# Shaping a nanobody for Immunity protein 51

The target, Immunity protein 51 of a polymorphic toxin system from Actinomycetes: MVTEADFAAFTAVSLVQGSTSNSVIFSPGGSTDRHTLGVFAEAGLEGGGYDWQGAVHALALDRDEDLPNRFRFDSEAGMFCAYGTDLAALHAVAGLVEELIADEALLRASLVKAGEKDLLD

The starting nanobody: QVQLVESGGGLVQAGGSLRLSCGASGTTFNIFYMGWYRQASGKQRELVASIVNNGKTNYADSVKGRFTISRDNAKNTVYLQMNSLKPEDTAVYYCKAFTHEDGPIRSYWGQGTQVTVSS

The predicted pose of the binder on its target:
Amino acid sequence: MVTEADFAAFTAVSLVQGSTSNSVIFSPGGSTDRHTLGVFAEAGLEGGGYDWQGAVHALALDRDEDLPNRFRFDSEAGMFCAYGTDLAALHAVAGLVEELIADEALLRASLVKAGEKDLLD
Amino acid sequence: QVQLVESGGGLVQAGGSLRLSCGASGTTFNIFYMGWYRQASGKQRELVASIVNNGKTNYADSVKGRFTISRDNAKNTVYLQMNSLKPEDTAVYYCKAFTHEDGPIRSYWGQGTQVTVSS
């Protein structure tokens, strides 16, 4: 059973608990993700929250087609956000963000797929 | 409605220090994220530093080691201690906050405070 404690190990991503739902958030532009800006620029993107949403969405579909049905996106330009009541799904999403930060080739491939699937703004 | 008011900006010589403050008012909602962004003339607004209510912080590479973000939850106030200032730190500094109660998050911007670092 996934609990809030299971999110503590993530470096860039945080869990925020609300009264009826929880959110996974990530604010791009800091030292943990700065190295990815070149990858977004190759795709003509600024690397904001909407761009991260597209990459995460594409990767989630590749890994588990049902995963995007278990939460909702709520990103904006300055923040990636996924929310819902299913902590296991949110934990999986958090893991995908951390993988994309750590693996530029995976991020590049995911952005290509996001473009093909019309998941980018 | 939430209102964010920045203070502490000004003119300072390179190598000097400033401390910015941002107070939030007008809400009983949990403010789970507060952060500082800056916009230099002719450039896009960029993240400087952020802090989540669990204490986790995030910094832009250009300021890491020189700037420190902190918050006082009792006052709904976030601070940015800026040390070893450089002319390239010159910008309008904006406070941003996110609130979460139920469902979608909401965000708010302050009006900004000018920081000018002379060489």
């Amino acid at each position: 059973m996934v609990t809030e404690a299971d999110f503590a190990a993530f470096t860039a991503v945080s869990l925020v608990q609300g009264s009826t739902s929880n959110s996974v958030i990530f604010s791009p532009g800091g030292s943990t993700d700065r190295h990815t800006l070149g990858v977004f620029a190759e795709a003509g993107l600024e690397g904001g929250g909407y761009d991260w949403q597209g990459a995460v969405h594409a990767l989630a579909l590749d890994r588990d087609e049902d995963l995007p049905n278990r939460f909702r996106f709520d990103s904006e330009a300055g923040m990636f956000c996924a929310y819902g009541t299913d902590l296991a799904a949110l934990h999986a999403v958090a893991g995908l963000v951390e993988e994309l930060i750590a693996d530029e080739a995976l991020l590049r491939a995911s952005l290509v797929k996001a473009g093909e699937k019309d998941l980018l703004d | 409605q939430v209102q964010l008011v920045e203070s502490g900006g000004g003119l300072v010589q390179a190598g000097g220090s400033l401390r910015l403050s941002c107070g939030a008012s007008g809400t009983t909602f949990n403010i789970f994220y507060m952060g500082w962004y800056r916009q230099a003339s002719g450039k896009q607004r960029e993240l400087v530093a952020s802090i989540v209510n669990n204490g986790k912080t995030n910094y832009a590479d250009s300021v890491k080691g020189r700037f420190t973000i902190s918050r006082d939850n009792a006052k709904n106030t976030v601070y940015l201690q800026m040390n070893s200032l450089k002319p390239e730190d010159t910008a309008v500094y904006y406070c941003k906050a996110f609130t979460h109660e139920d469902g979608p998050i909401r965000s708010y911007w302050g009006q900004g405070t000018q920081v000018t670092v002379s060489s």

The site combines a hydrophobic patch (target V16, I25 and C81 on strands, M79 on a loop) with polar loops carrying target S31, D74 and E76. Residues belong to the binder unless marked as the target's, and numbering is sequential along each chain. None of these nanobodies has been made or assayed, so all structures and binding effects are predictions.

## Round 1

What does Y33H+V52T+Y59H+D102E do to the starting design, the first baseline?

The predicted effect is strongly negative, and the baseline stays. Y33 in CDR1 lies against target M79, and V52 in CDR2 against target I25. Y59 shares a backbone hydrogen bond with target S31, while D102 in CDR3 bonds to target S19. More polar residues may suit the hydrophobic patch poorly, but the variant cannot be placed reliably.

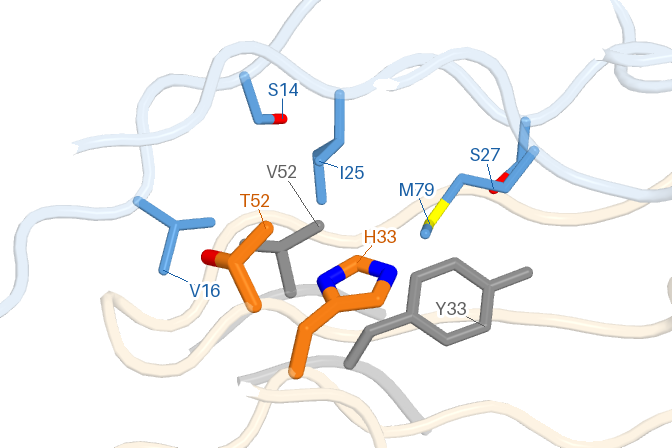
Y33H+V52T near target I25 and M79, with old side chains gray, new ones orange and target residues blue. These views use one predicted model apiece and draw its polar contacts as dashes; the description keeps to bonds found in a majority of the models.

## Round 2

How does Y33M+F98L fare?

Its predicted effect is negative, so it is dropped. Both original rings rest on target M79, and F98 in CDR3 also meets target E76. Aliphatic replacements may cover this surface less well, though their placement is uncertain.

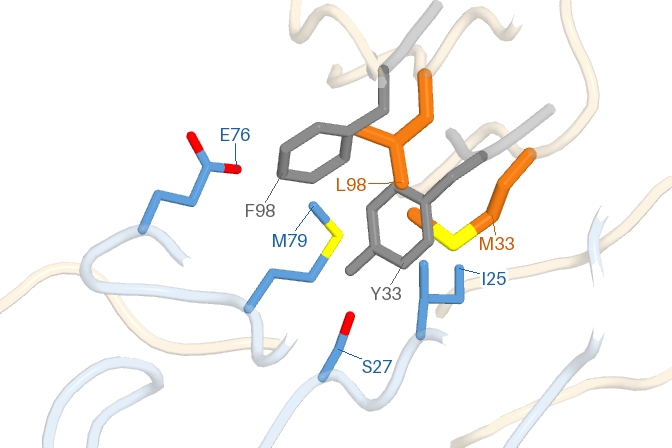
Y33M+F98L beside target E76 and M79.

## Round 3

What follows from D102N+P104R in CDR3?

The prediction is negative, leaving the baseline unchanged. D102 hydrogen-bonds to target S19, while P104 grazes target D74 and Y83. Added positive charge or the loss of proline's rigidity could unsettle the loop, but there is no dependable pose to check.

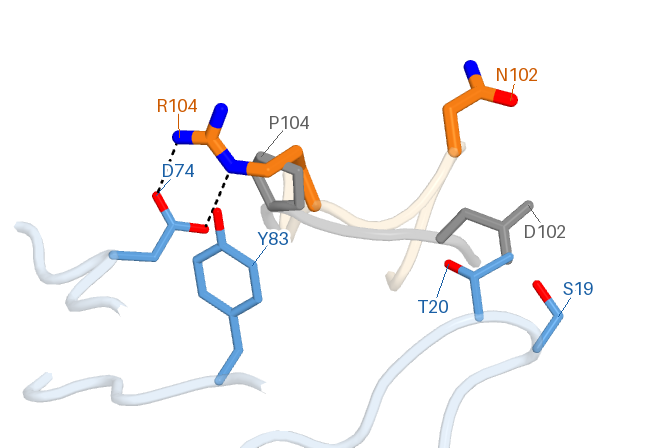
D102N+P104R with target S19, D74 and Y83.

## Round 4

What happens with K56R+Y59W+E101L+D102E?

The set has a negative predicted effect and is discarded. In the baseline, K56 in CDR2 bonds to the backbone of target F10 and V13. Y59 and D102 also make hydrogen bonds, while E101 has no lasting partner. Larger side chains might disturb those bonds, although the new contacts are unresolved.

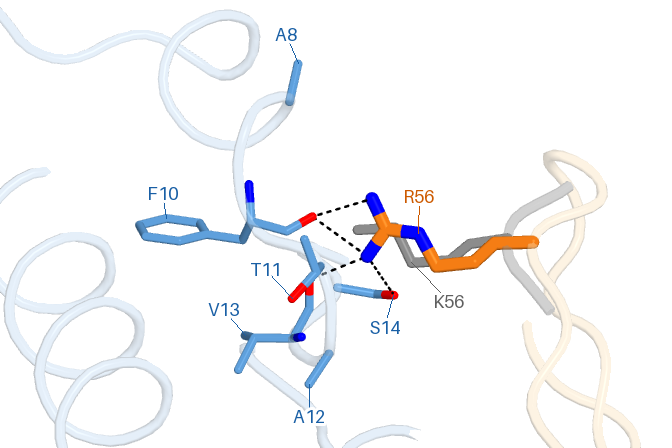
K56R near target F10, T11 and V13.

## Round 5

What does F32L in CDR1 change?

The predicted effect is neutral, and F32 stays. Phenylalanine covers target V16 and I25, whereas leucine meets target V16 and G18. Other residues may compensate: Y33 picks up target I25, V52 reaches target V16, and H100 bonds to target S21.

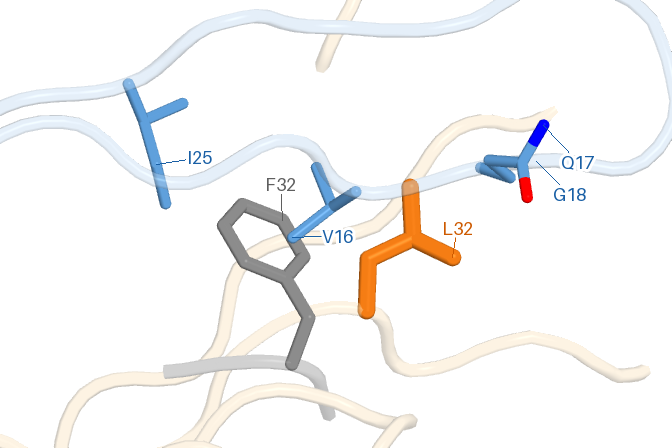
F32L with target V16, G18 and I25.

## Round 6

How does N54D in CDR2 compare with the baseline?

The predicted effect is strongly positive, making this the new baseline. Asparagine only brushes target S14, but aspartate hydrogen-bonds to it, plausibly because a carboxylate is a good acceptor for a serine hydroxyl. Nearby, K56 loses its bond to target V13 but settles against target T11, and N58 meets target G30.

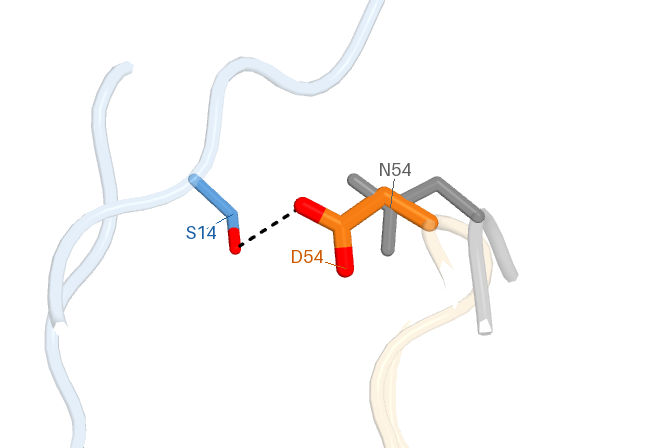
N54D beside target S14.

## Round 7

Where does V52N+K56I+Y59Q+S107H lead?

Its predicted effect is strongly negative, and nothing carries forward. Isoleucine cannot reproduce the K56 side chain's bond to the backbone of target F10. The other mutations alter positions that skim target I25 (V52) or bond to target S31 (Y59) and target E76 (S107). With no trustworthy pose, the cause remains open.

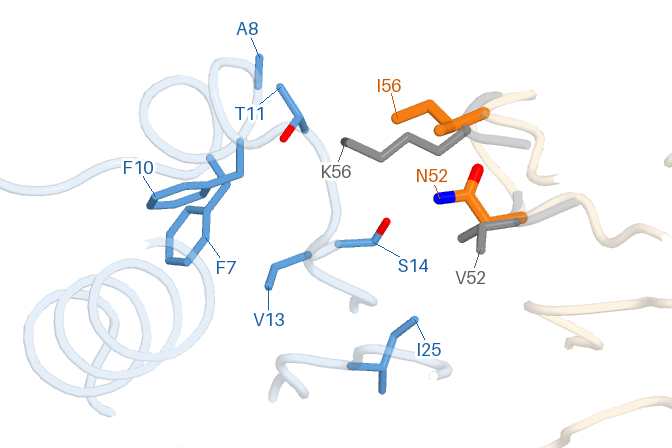
V52N+K56I overlaid on the earlier design's pose, near target F10, T11 and I25.

## Round 8

What comes of Y33N+K56L+P104Y+S107H?

A large negative effect is predicted, so the baseline holds. The set removes the Y33 ring from target S27 and M79 and the K56 amine from target F10. It also puts rings near target D74 and E76. Any of these could matter, since the variant's binding geometry is uncertain.

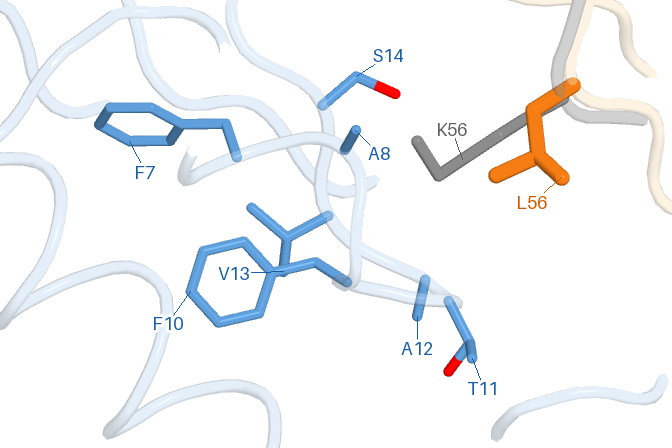
K56L overlaid on the earlier design's pose, near target F10, T11 and V13.

## Round 9

What is the effect of V52I alone?

It is predicted to be negative, and valine remains. V52 lightly touches target S14 and I25, while isoleucine sits against target I25. That closer contact does not explain the result, though space here may be limited.

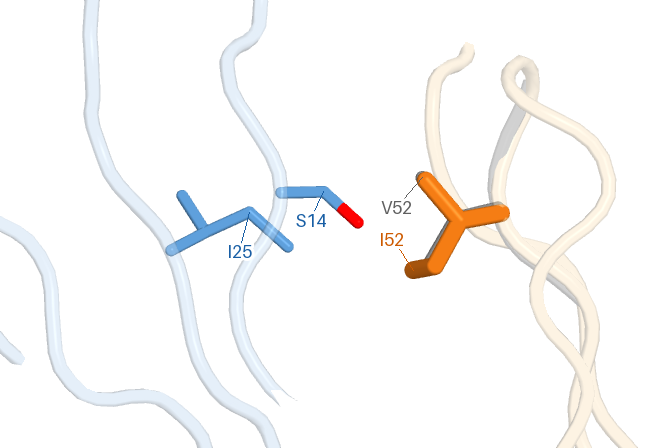
V52I with target S14 and I25.

## Round 10

How does V52N+P104D turn out?

The prediction is strongly negative, and the pair is set aside. N52 gains a hydrogen bond and close contact with target S14, and K56 regains its bond to target V13. D104 loses proline's faint contact with target D74. Repulsion from that acid, a looser CDR3 or the cost of burying an amide may outweigh the gains.

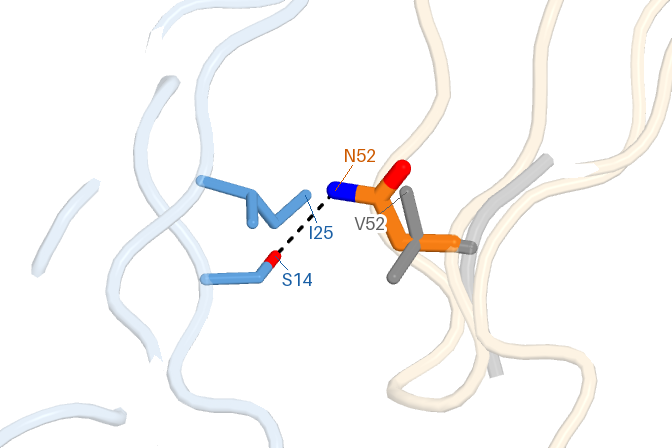
V52N with target S14 and I25.

## Round 11

What does F32Y+Y33R+F98R+I105V do?

Its predicted effect is strongly negative, so the baseline stands. All the original side chains contact target M79, with F32 also covering target V16 and I25, and I105 reaching target C81. Arginines probably suit this nonpolar surface poorly, even with target E76 nearby, but no reliable pose confirms it.

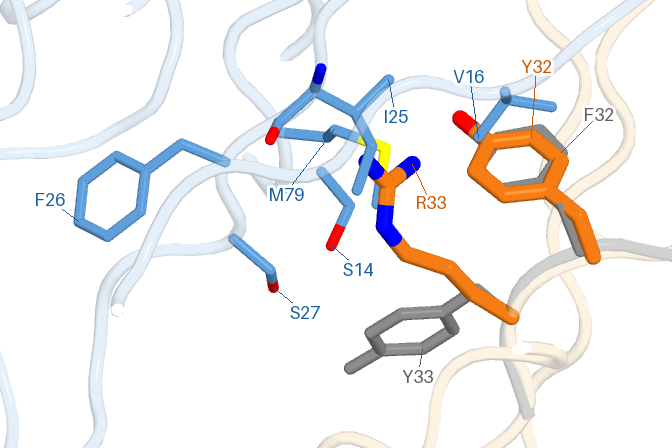
F32Y+Y33R overlaid on the earlier design's pose, near target V16, I25 and M79.

## Round 12

How does the design respond to K56H+N58Y+K96Y+I105K?

The predicted effect is large and negative, and the set is rejected. In CDR3, K105 forms salt bridges with target D74 and E76, and Y96 bonds to target E76. In CDR2, however, H56 and Y58 lose the bonds to the backbone of target F10 and S31. The nanobody shifts, and F32 leaves target I25 and M79. The new charge pairs apparently cannot offset these losses.

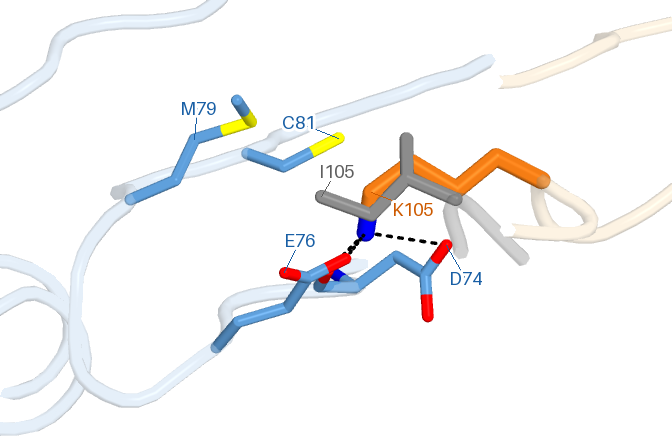
I105K among target D74, E76, M79 and C81.

## Round 13

What results from F32L+P104R?

A strongly negative effect is predicted, and neither mutation is kept. L32 retains target V16 but loses target I25 and M79. R104, like proline, only skims target D74, and D102 loses its bond to target S19. F32L alone is neutral in round 5, so the cost may come from arginine, or from the ring mattering more in this baseline.

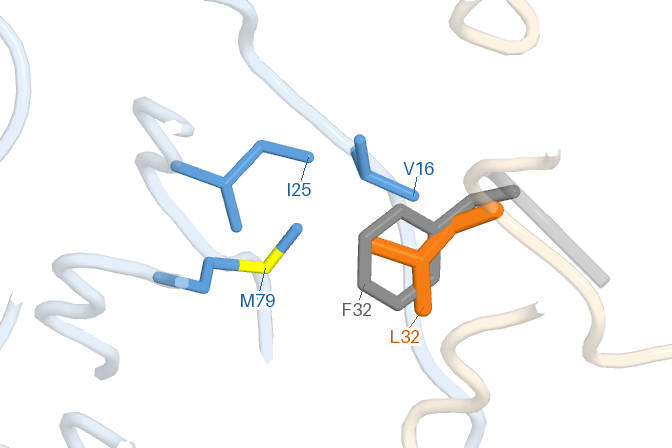
F32L with target V16, I25 and M79.

## Round 14

How does F29S+N58D compare?

The predicted effect is positive, and the pair joins the baseline. D58 in CDR2 keeps asparagine's contact with target G30 and its bond to the backbone of target S31, adding bonds to the backbone and side chain of target T32. These may outweigh the like charge of nearby target D33. D61 also gains a bond to target S31, and the G103 backbone to target S21. Position 29 in CDR1 has no stable contact either way, but its contribution cannot be separated.

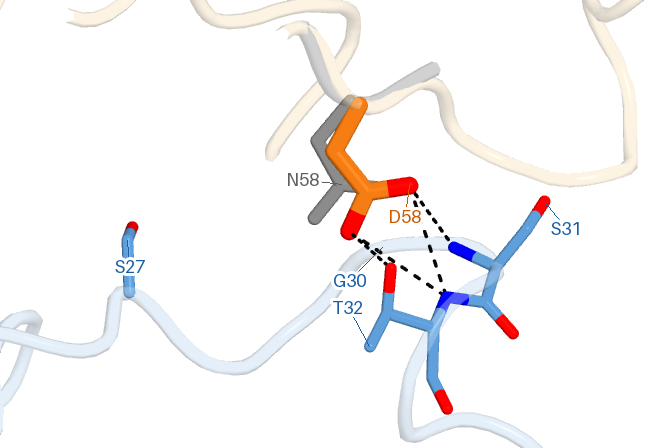
N58D beside target G30, S31 and T32.

## Round 15

What changes with D58E+F98N?

The prediction is neutral, so the baseline is retained. Glutamate preserves the bonds to target S31 and T32. N98 still touches target M79 and swaps packing against target E76 for a hydrogen bond. K64 replaces a D61 bond to target S31, while bonds to target S27 and S21 disappear. Gains and losses may roughly cancel.

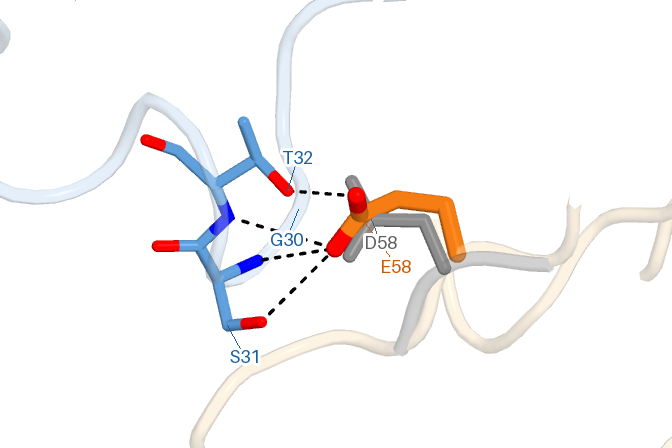
D58E beside target G30, S31 and T32.

## Round 16

What does S107Y in CDR3 bring?

Its predicted effect is negative, and serine stays. The serine hydroxyl hydrogen-bonds to target E76, whereas tyrosine merely leans on that residue. The G103 backbone also loses its bond to target S21. A small donor seems to fit better here than a bulky ring.

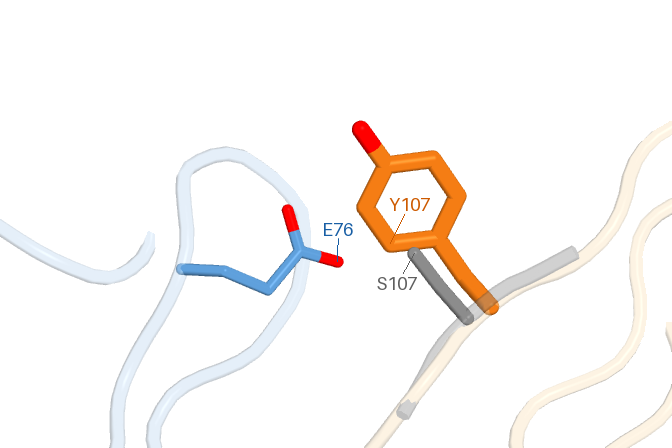
S107Y next to target E76.

## Round 17

How does F98Y+H100F+P104H+I105L in CDR3 fare?

A positive effect is predicted, and this becomes the baseline. Y98 keeps the ring's contacts with target E76 and M79 and adds a hydrogen bond to that glutamate. F100 trades a bond to target S23 for packing across target V16, S23 and C81. L105 exchanges target C81 for target E76, while H104 hardly engages target D74. Better hydrophobic coverage and the new bond may outweigh D102 losing target S19, but no mutation is isolated.

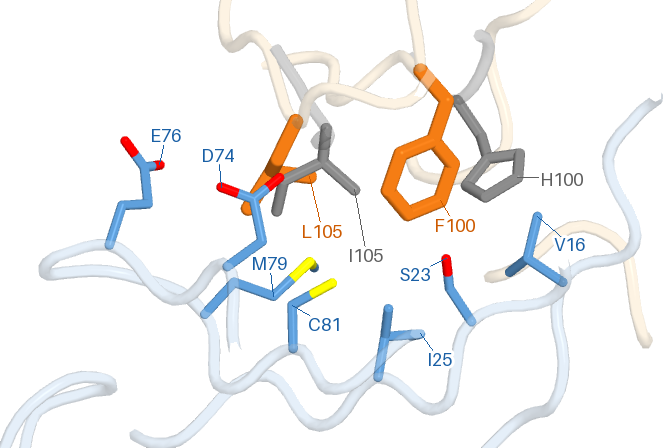
H100F+I105L with target V16, S23, E76, M79 and C81.

## Round 18

What happens with D58L in CDR2?

The predicted effect is negative, so aspartate remains. Leucine cannot make the side-chain bonds to target S31 and T32 and only brushes the surface. K56 also leaves target T11 and gains a bond to the backbone of target F7. The lost bonds seem to matter more than relieving repulsion from target D33.

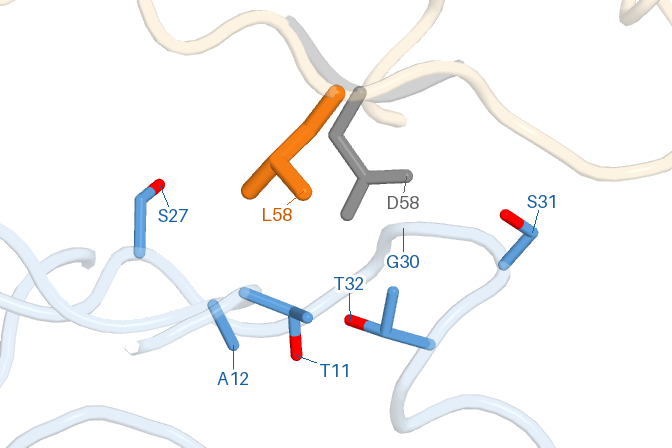
D58L near target S27, G30, S31 and T32.

## What the target wants

The best design comes from round 17 and carries F29S+N54D+N58D+F98Y+H100F+P104H+I105L. Its predicted effect relative to the start is strongly positive, and its interface is modelled with confidence.

Its sequence: QVQLVESGGGLVQAGGSLRLSCGASGTTSNIFYMGWYRQASGKQRELVASIVNDGKTDYADSVKGRFTISRDNAKNTVYLQMNSLKPEDTAVYYCKAYTFEDGHLRSYWGQGTQVTVSS

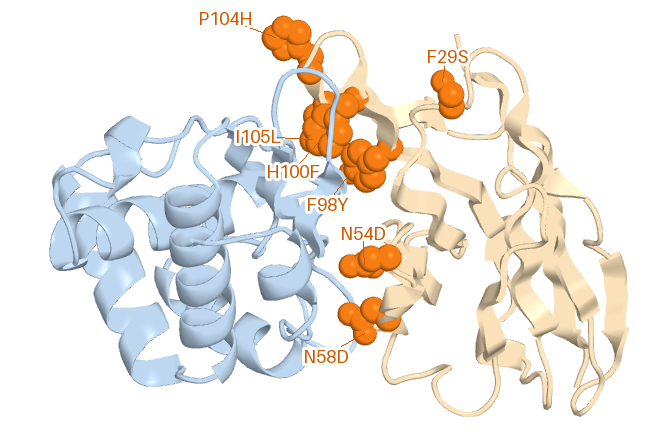
The final complex, with the target pale blue, the binder pale orange and side chains that differ from the start as orange spheres.

Over target V16, I25, M79 and C81, the predictions favor aromatic and nonpolar side chains: F32, Y33, Y98, F100 and L105, with a compact V52 alongside. Rings at 32 and 98 are not always essential, since some variants without them are neutral.

Around that patch, they favor well-placed hydrogen bonds. D54, facing target S14, is the clearest single gain. An acid at 58 suits target S31 and T32, and K56 reaches the backbone of target F10 and V13. Y59 and framework D61 also hold target S31, while K96 and Y98 offer target E76 a positive charge and a hydroxyl.

The predictions argue against isoleucine at 52, leucine at 58 and tyrosine at 107. With less certainty, because the evidence comes from combined mutations, they also discourage replacing Y33 or K56, making 52 polar, or placing arginine or aspartate at 104.